Student: An isoleucine sits on a strand of the target, an Rrf2 family protein, facing two helices of a 72-residue minibinder. What does the surface around it want from a partner?

Target sequence: MNDRRFVISMHILVLLSKFPDELLSSDFLAGSMNINPVLVRKELSNLRKHNIVISKEGKNGGCMLARPANEIFISDVYKIVSTHSILGNELASPNPKCPVGKQINEHLYDLNKEAENIMISRLANQTLADFSNRFE

Starting binder: QSPRKPTAEELIEILEEAMKEYGKTDSFAIAAPIHIHHLRKVPKTPEERKKIERLIRKLEKIIAEYERRKRQ

Predicted structure:
């Protein structure tokens, strides 16, 4: 489910925003978050691929924000972790001989995309900085 | 395990690798100004300064190319 990934990613990013000029190791993050470091490394890899964090790998490695916290939008973080439909995955290929079966996945895709866009618009303009300032 | 400031050598390594992997993306170009800021602030030797100056010029070129594309 996408909810664990979003929560883990947001927790990582809040911690990084508190130390914007410092490298934080995956072990430090996992210890601070009290979660499995494998899950932390998985989300860091995804955040790195999207240029939200930069990192040095290896024994003395660590990561830091790649952008100022006031330029990282919560909606962008949601898009990065939400690789699956929020209303669920569509079924396997329907019967192509049926007119409804031929069209149903296309219409379900459109419905899911509309729901996702509504959620993203509700998050619009909120930044990581806005969220992080609540933890002072 | 504690948070720590990167050395100039570490920052150079991180950014050169990121540029190799993601340097063509719009997201990297958007991030490039903060990378220049960090490169300018990090304590550095004269040898490291030369490397950093070359890296900053590459980042500035990436920014200029991005801004040119967005004007068209």
């Amino acid at each position: 489910m996408n909810d664990r990934r979003f929560v883990i990613s947001m927790h990582i990013l809040v911690l990084l925003s508190k130390f914007p000029d410092e490298l934080l190791s995956s072990d430090f993050l996992a210890g601070s978050m009290n979660i499995n470091p494998v899950l932390v490394r998985k989300e860091l890899s995804n955040l790195r691929k999207h240029n939200i964090v930069i990192s040095k790998e290896g024994k003395n490695g660590g990561c830091m924000l790649a952008r100022p916290a006031n330029e990282i939008f919560i909606s962008d973080v949601y898009k990065i972790v939400s690789t699956h439909s929020i209303l669920g995955n569509e079924l396997a290929s329907p019967n192509p001989k049926c007119p409804v079966g031929k069209q149903i996945n296309e219409h379900l895709y459109d419905l899911n995309k509309e729901a996702e866009n509504i959620m993203i618009s509700r998050l619009a303009n909120q930044t990581l900085a806005d969220f992080s300032n609540r933890f002072e | 395990q504690s948070p720590r400031k990167p050395t100039a050598e570490e920052l150079i390594e991180i950014l050169e690798e990121a540029m190799k992997e993601y340097g063509k993306t719009d997201s990297f170009a958007i991030a490039a100004p903060i990378h220049i800021h960090h490169l300018r602030k990090v304590p550095k030797t004269p040898e490291e300064r030369k490397k950093i100056e070359r890296l900053i010029r590459k980042l500035e070129k990436i920014i200029a190319e991005y801004e040119r594309r967005k004007r068209q």

Tutor: That is the target's Ile54. The binder's helix 1 lies against its strand, helix 2 reaches target Asn51 and Ala66, and the N-terminal loop runs alongside target Leu23. All structures and outcomes here come from computation, and none is measured in an experiment.

Student: With the start as the running best, what does asparagine in place of Lys5 do in that loop?

Tutor: Predicted affinity falls sharply. Lys5 only grazes target Asp21 and Glu22, yet the variant cannot be placed reliably. Its charge may suit those acids, but such light contacts explain little.

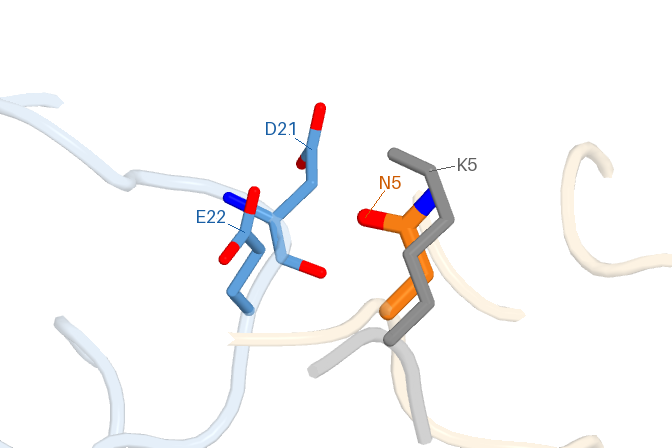
Asparagine in place of Lys5 near target Asp21 and Glu22, with the old side chain gray, the new one orange and target residues blue. Each close-up shows one of several predicted models, with close polar atoms joined by dashes; the discussion ignores those that don't recur across predictions.

Student: And glycine in place of Ile14 in helix 1, with tryptophan in place of Ala31 in helix 2?

Tutor: Predicted affinity falls steeply, and the binding position becomes uncertain. Ile14 covers target Ile54, Ser55 and Lys56, while Ala31 meets target Ala66. Glycine may remove packing and tryptophan may crowd, but this step cannot separate them.

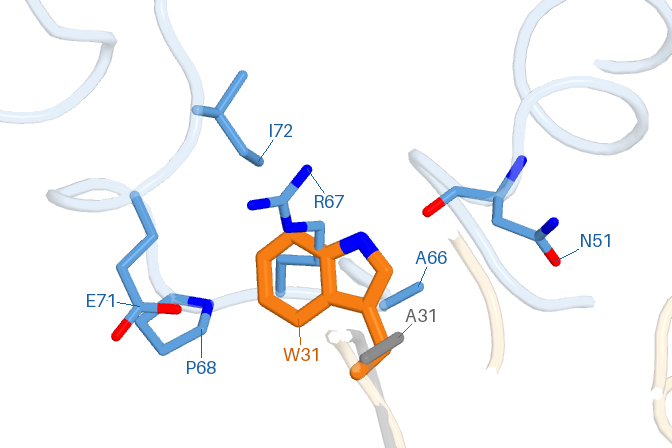
Tryptophan in place of Ala31, overlaid on the earlier pose, near target Ala66, Arg67 and Pro68.

Student: What about asparagine in place of Arg4, in the loop?

Tutor: There is a large fall in predicted affinity, with no dependable pose. Arg4 pairs its backbone with that of target Leu23 and hydrogen-bonds to the backbone of target Asn60, which the shorter asparagine may not reach.

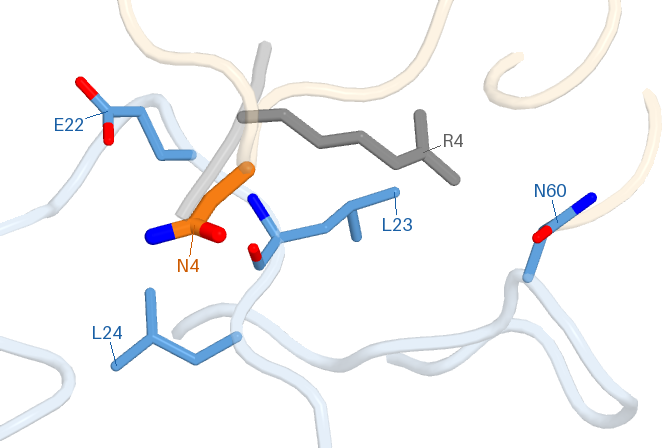
Asparagine in place of Arg4, overlaid on the earlier pose, near target Leu23 and Asn60.

Student: Next door, serine in place of Pro3?

Tutor: Predicted affinity falls heavily, leaving the complex ill defined. Pro3 nestles among target Phe19, Glu22, Leu24 and Phe28, a largely hydrophobic patch that probably suits its rigid, nonpolar ring.

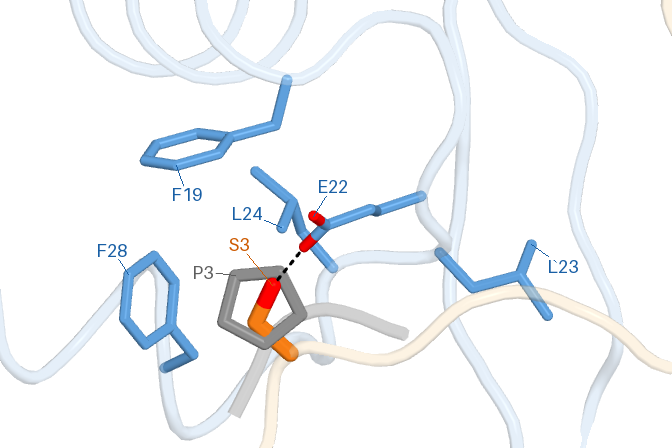
Serine in place of Pro3, beside target Phe19, Leu24 and Phe28.

Student: In helix 1, histidine in place of Ile14 and tyrosine in place of Glu21?

Tutor: Together they make predicted affinity fall far, and no convincing pose emerges. Histidine is more polar than the isoleucine lying on the target's strand, and tyrosine cannot reproduce Glu21's salt bridge to target Arg48. Either could be responsible.

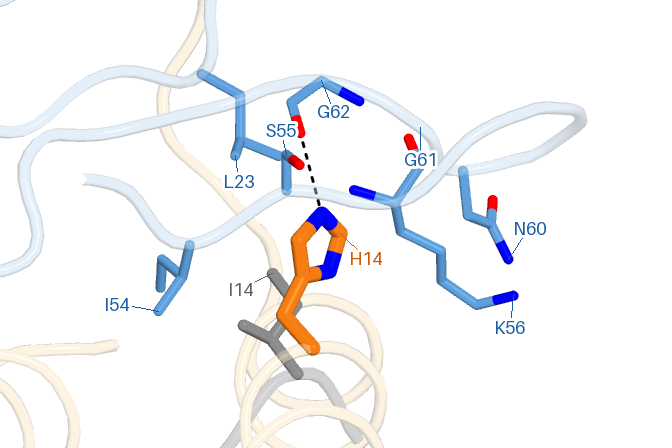
Histidine in place of Ile14, near target Ile54, Ser55 and Lys56.

Student: Suppose the loop takes isoleucine in place of Pro3 and leucine in place of Arg4?

Tutor: Predicted affinity falls greatly, without a trustworthy placement. Two hydrophobic side chains apparently cannot stand in for the ring by target Phe19 and the hydrogen bond to target Asn60.

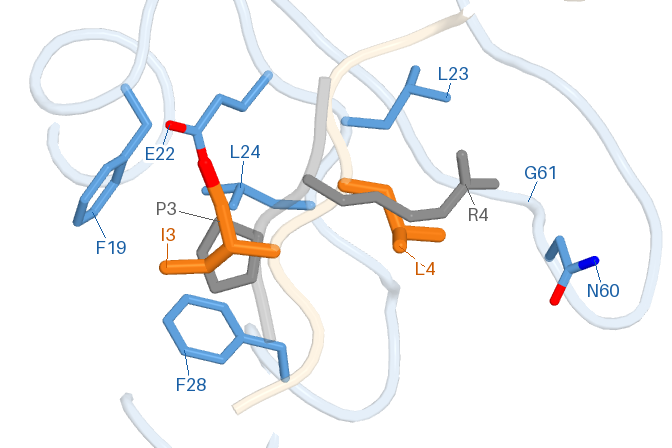
Isoleucine in place of Pro3 and leucine in place of Arg4, near target Phe19, Leu23, Phe28 and Asn60.

Student: How does methionine in place of Ile14 fare?

Tutor: Predicted affinity rises sharply, making this the running best. Met14 keeps the contacts with target Ile54, Ser55 and Lys56 and adds Leu23, although binder Tyr22 leaves target Asn51. The longer, flexible hydrophobic chain seems to span strand and loop.

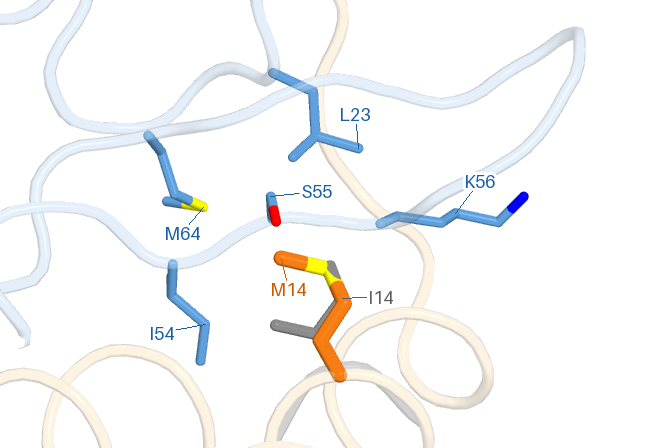
Methionine in place of Ile14, with target Leu23, Ile54, Ser55 and Lys56.

Student: Keeping Met14, what of valine in place of Ser2 in the loop and leucine in place of Phe28 in helix 2?

Tutor: This step brings a steep fall in predicted affinity. Position 2 skims target Leu23 either way, while leucine only brushes target Asn51, where phenylalanine rested. Losing the broad ring may be the cost, though neither replacement is isolated.

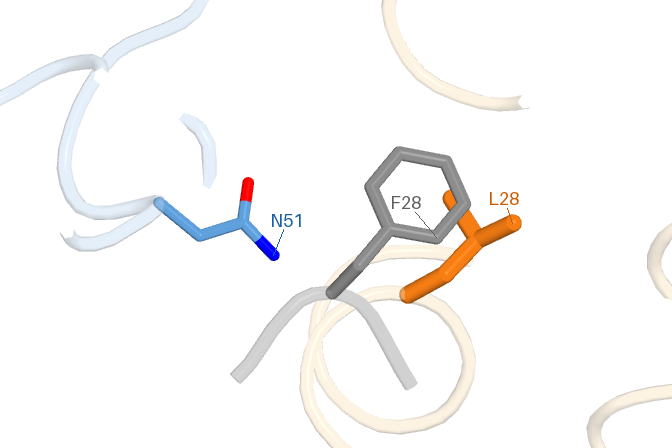
Leucine in place of binder Phe28, beside target Asn51.

Student: And tyrosine in place of Pro3, with glutamine in place of Glu10 in helix 1?

Tutor: Predicted affinity falls a long way. Tyr3 touches the same patch as proline, while Gln10 trades target Lys56 for Leu23 and a hydrogen bond to Asn60's backbone. Lost loop rigidity, or lost charge beside the lysine, might outweigh the new contacts.

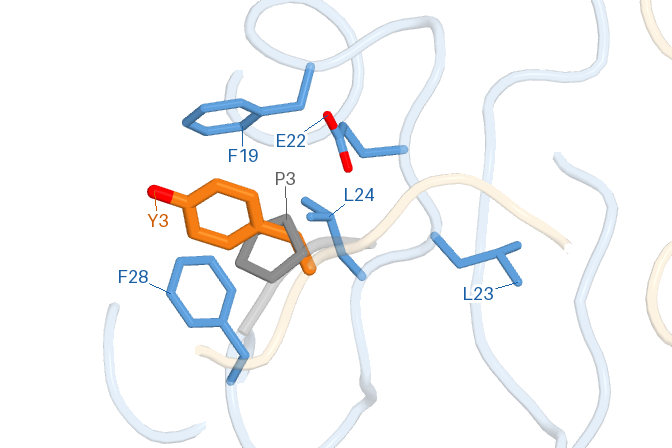
Tyrosine in place of Pro3, among target Phe19, Glu22, Leu24 and Phe28.

Student: What follows from glutamate in place of Ser2 and arginine in place of Pro6, both in the loop?

Tutor: A large fall in predicted affinity, and an unresolved pose. Pro6 leans on target Leu23, which Ser2 hardly reaches. Arginine may loosen the loop, or glutamate may be repelled by nearby target acids.

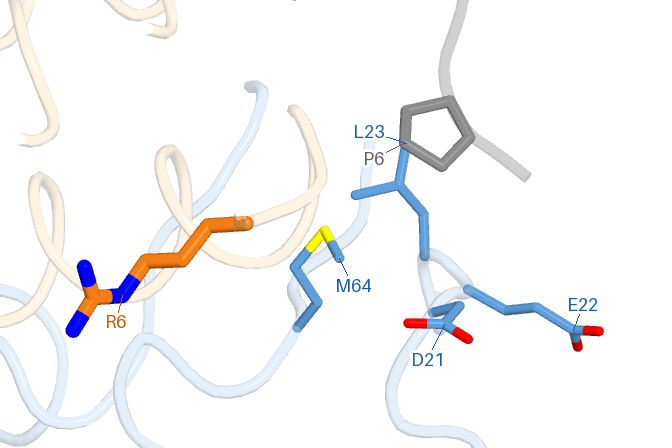
Arginine in place of Pro6, overlaid on the earlier pose, near target Leu23 and Met64.

Student: Lysine in place of Pro3, on its own?

Tutor: Predicted affinity falls sharply. Lysine retains proline's partners and adds a salt bridge to target Glu22, so the contacts don't explain it. Since every variant lacking Pro3 fares badly, its restraint on the backbone probably matters.

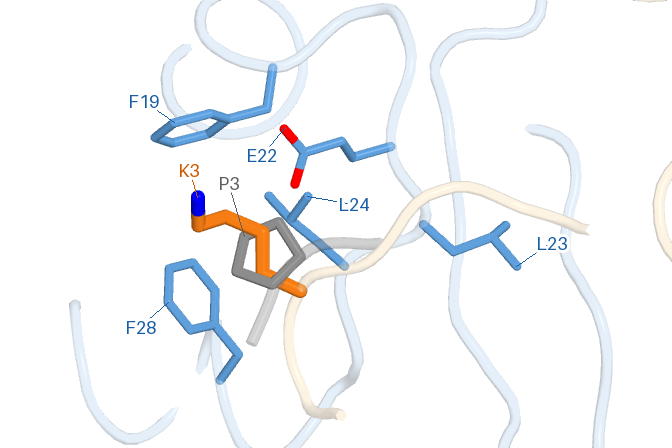
Lysine in place of Pro3, with target Phe19, Glu22, Leu24 and Phe28.

Student: In helix 2, leucine in place of Lys41?

Tutor: Predicted affinity falls. Lys41 forms a salt bridge with target Asp21, whereas leucine finds no lasting partner, which suggests that the charge pair contributes.

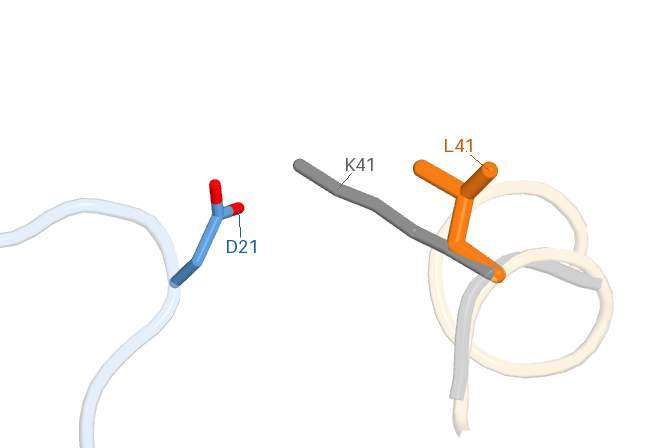
Leucine in place of Lys41, near target Asp21.

Student: On the same helix, asparagine in place of Ser27 and leucine in place of His35?

Tutor: With this pair, predicted affinity falls. Position 27 gives up its hydrogen bond and packing with target Asn51, instead touching His50 and bonding to Arg67. Leu35 keeps histidine's contacts with target Ile54 and Ala66. The Asn51 loss is a plausible cause, but unproven.

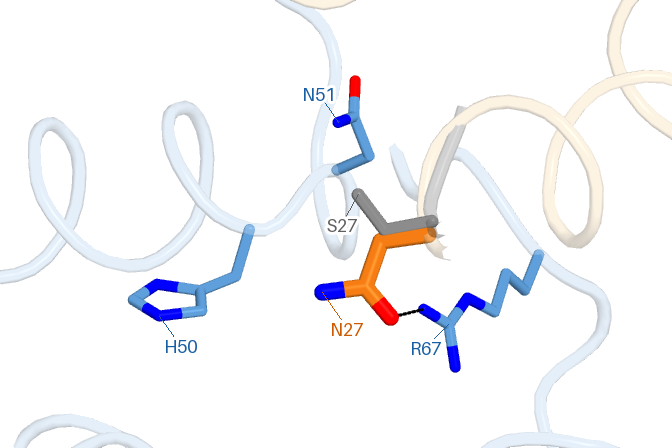
Asparagine in place of Ser27, with target His50, Asn51 and Arg67.

Student: What about valine in place of Leu15 in helix 1, and leucine in place of Thr25 between the helices?

Tutor: Predicted affinity rises, and both join the running best. Val15 still meets target Ile54, Leu25 lightly touches target Lys49 as well as Asn51, and binder Gln1 gains a backbone hydrogen bond to target Ser25. These small shifts single out neither replacement.

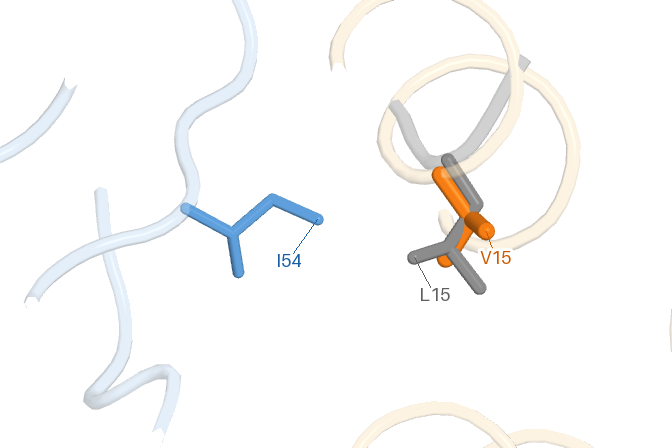
Valine in place of Leu15, beside target Ile54.

Student: From there, alanine in place of Val15 and methionine in place of Ser27?

Tutor: Predicted affinity falls steeply. Binder positions 15 and 18 both lose target Ile54, so alanine may be too short at 15. Met27 still contacts target Asn51, with a backbone hydrogen bond, but lacks serine's hydroxyl, which could also matter.

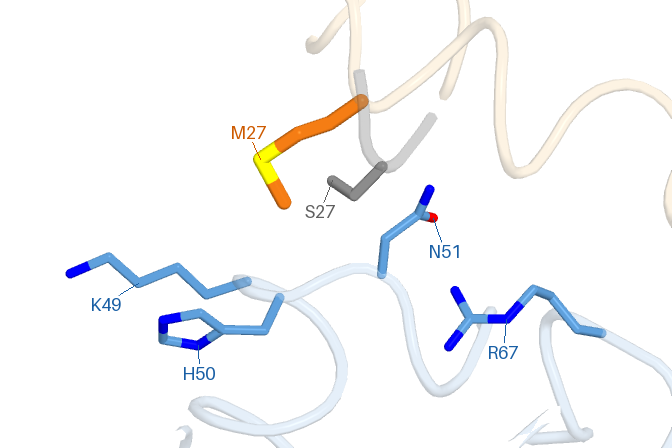
Methionine in place of Ser27, near target His50, Asn51 and Arg67.

Student: And lysine in place of Met19 in helix 1, with tyrosine in place of Ile34 in helix 2?

Tutor: The result is a rise in predicted affinity, and both are kept. Tyr34 adds target Leu65 to isoleucine's partners Ala66, Arg67 and Pro68, perhaps because its ring covers more of that loop. Position 19 has no persistent target contact either way, though an indirect contribution remains possible.

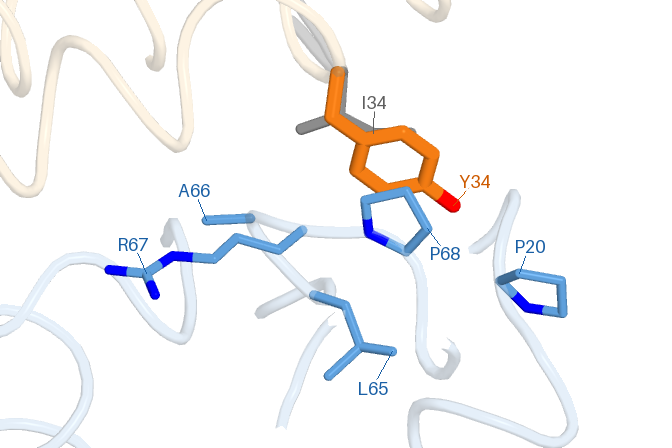
Tyrosine in place of Ile34, with target Leu65, Ala66, Arg67 and Pro68.

Student: Which design ranks highest overall?

Tutor: The one carrying Met14, Val15, Lys19, Leu25 and Tyr34. Its predicted affinity is far above the start's, and its interface is modelled with confidence.

Its sequence: QSPRKPTAEELIEMVEEAKKEYGKLDSFAIAAPYHIHHLRKVPKTPEERKKIERLIRKLEKIIAEYERRKRQ

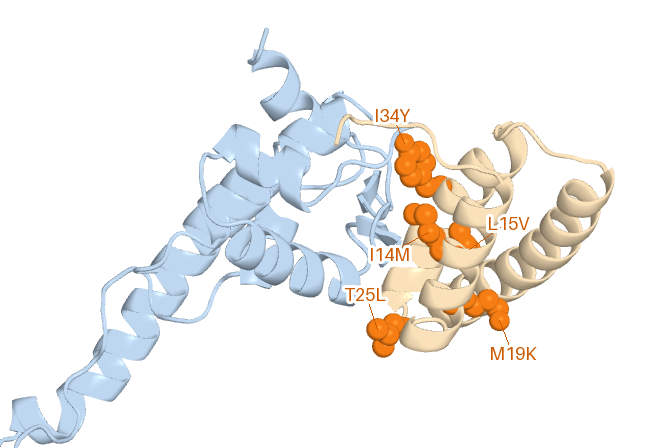
The whole final complex, with the target pale blue, the binder pale orange and side chains that differ from the start as orange spheres.

Student: So what does this target want from a binder?

Tutor: The predictions favor hydrophobic cover for target Ile54, above all a flexible methionine at binder position 14 that also reaches target Leu23, with valine beside it at 15. In the binder's loop they favor proline at 3, long basic side chains at 4 and 5, and probably proline at 6. On helix 2 they favor lysine at 41, opposite target Asp21.

Paired replacements give weaker support for binder Tyr34 over the target's Ala66 loop, binder Ser27 and Phe28 at target Asn51, and binder Glu21 facing target Arg48. The predictions argue against replacing Pro3, even when contacts are added, and against removing the basic side chains at 4, 5 or 41. More tentatively, they disfavor tiny or polar residues at 14, alanine at 15 and bulk at 31.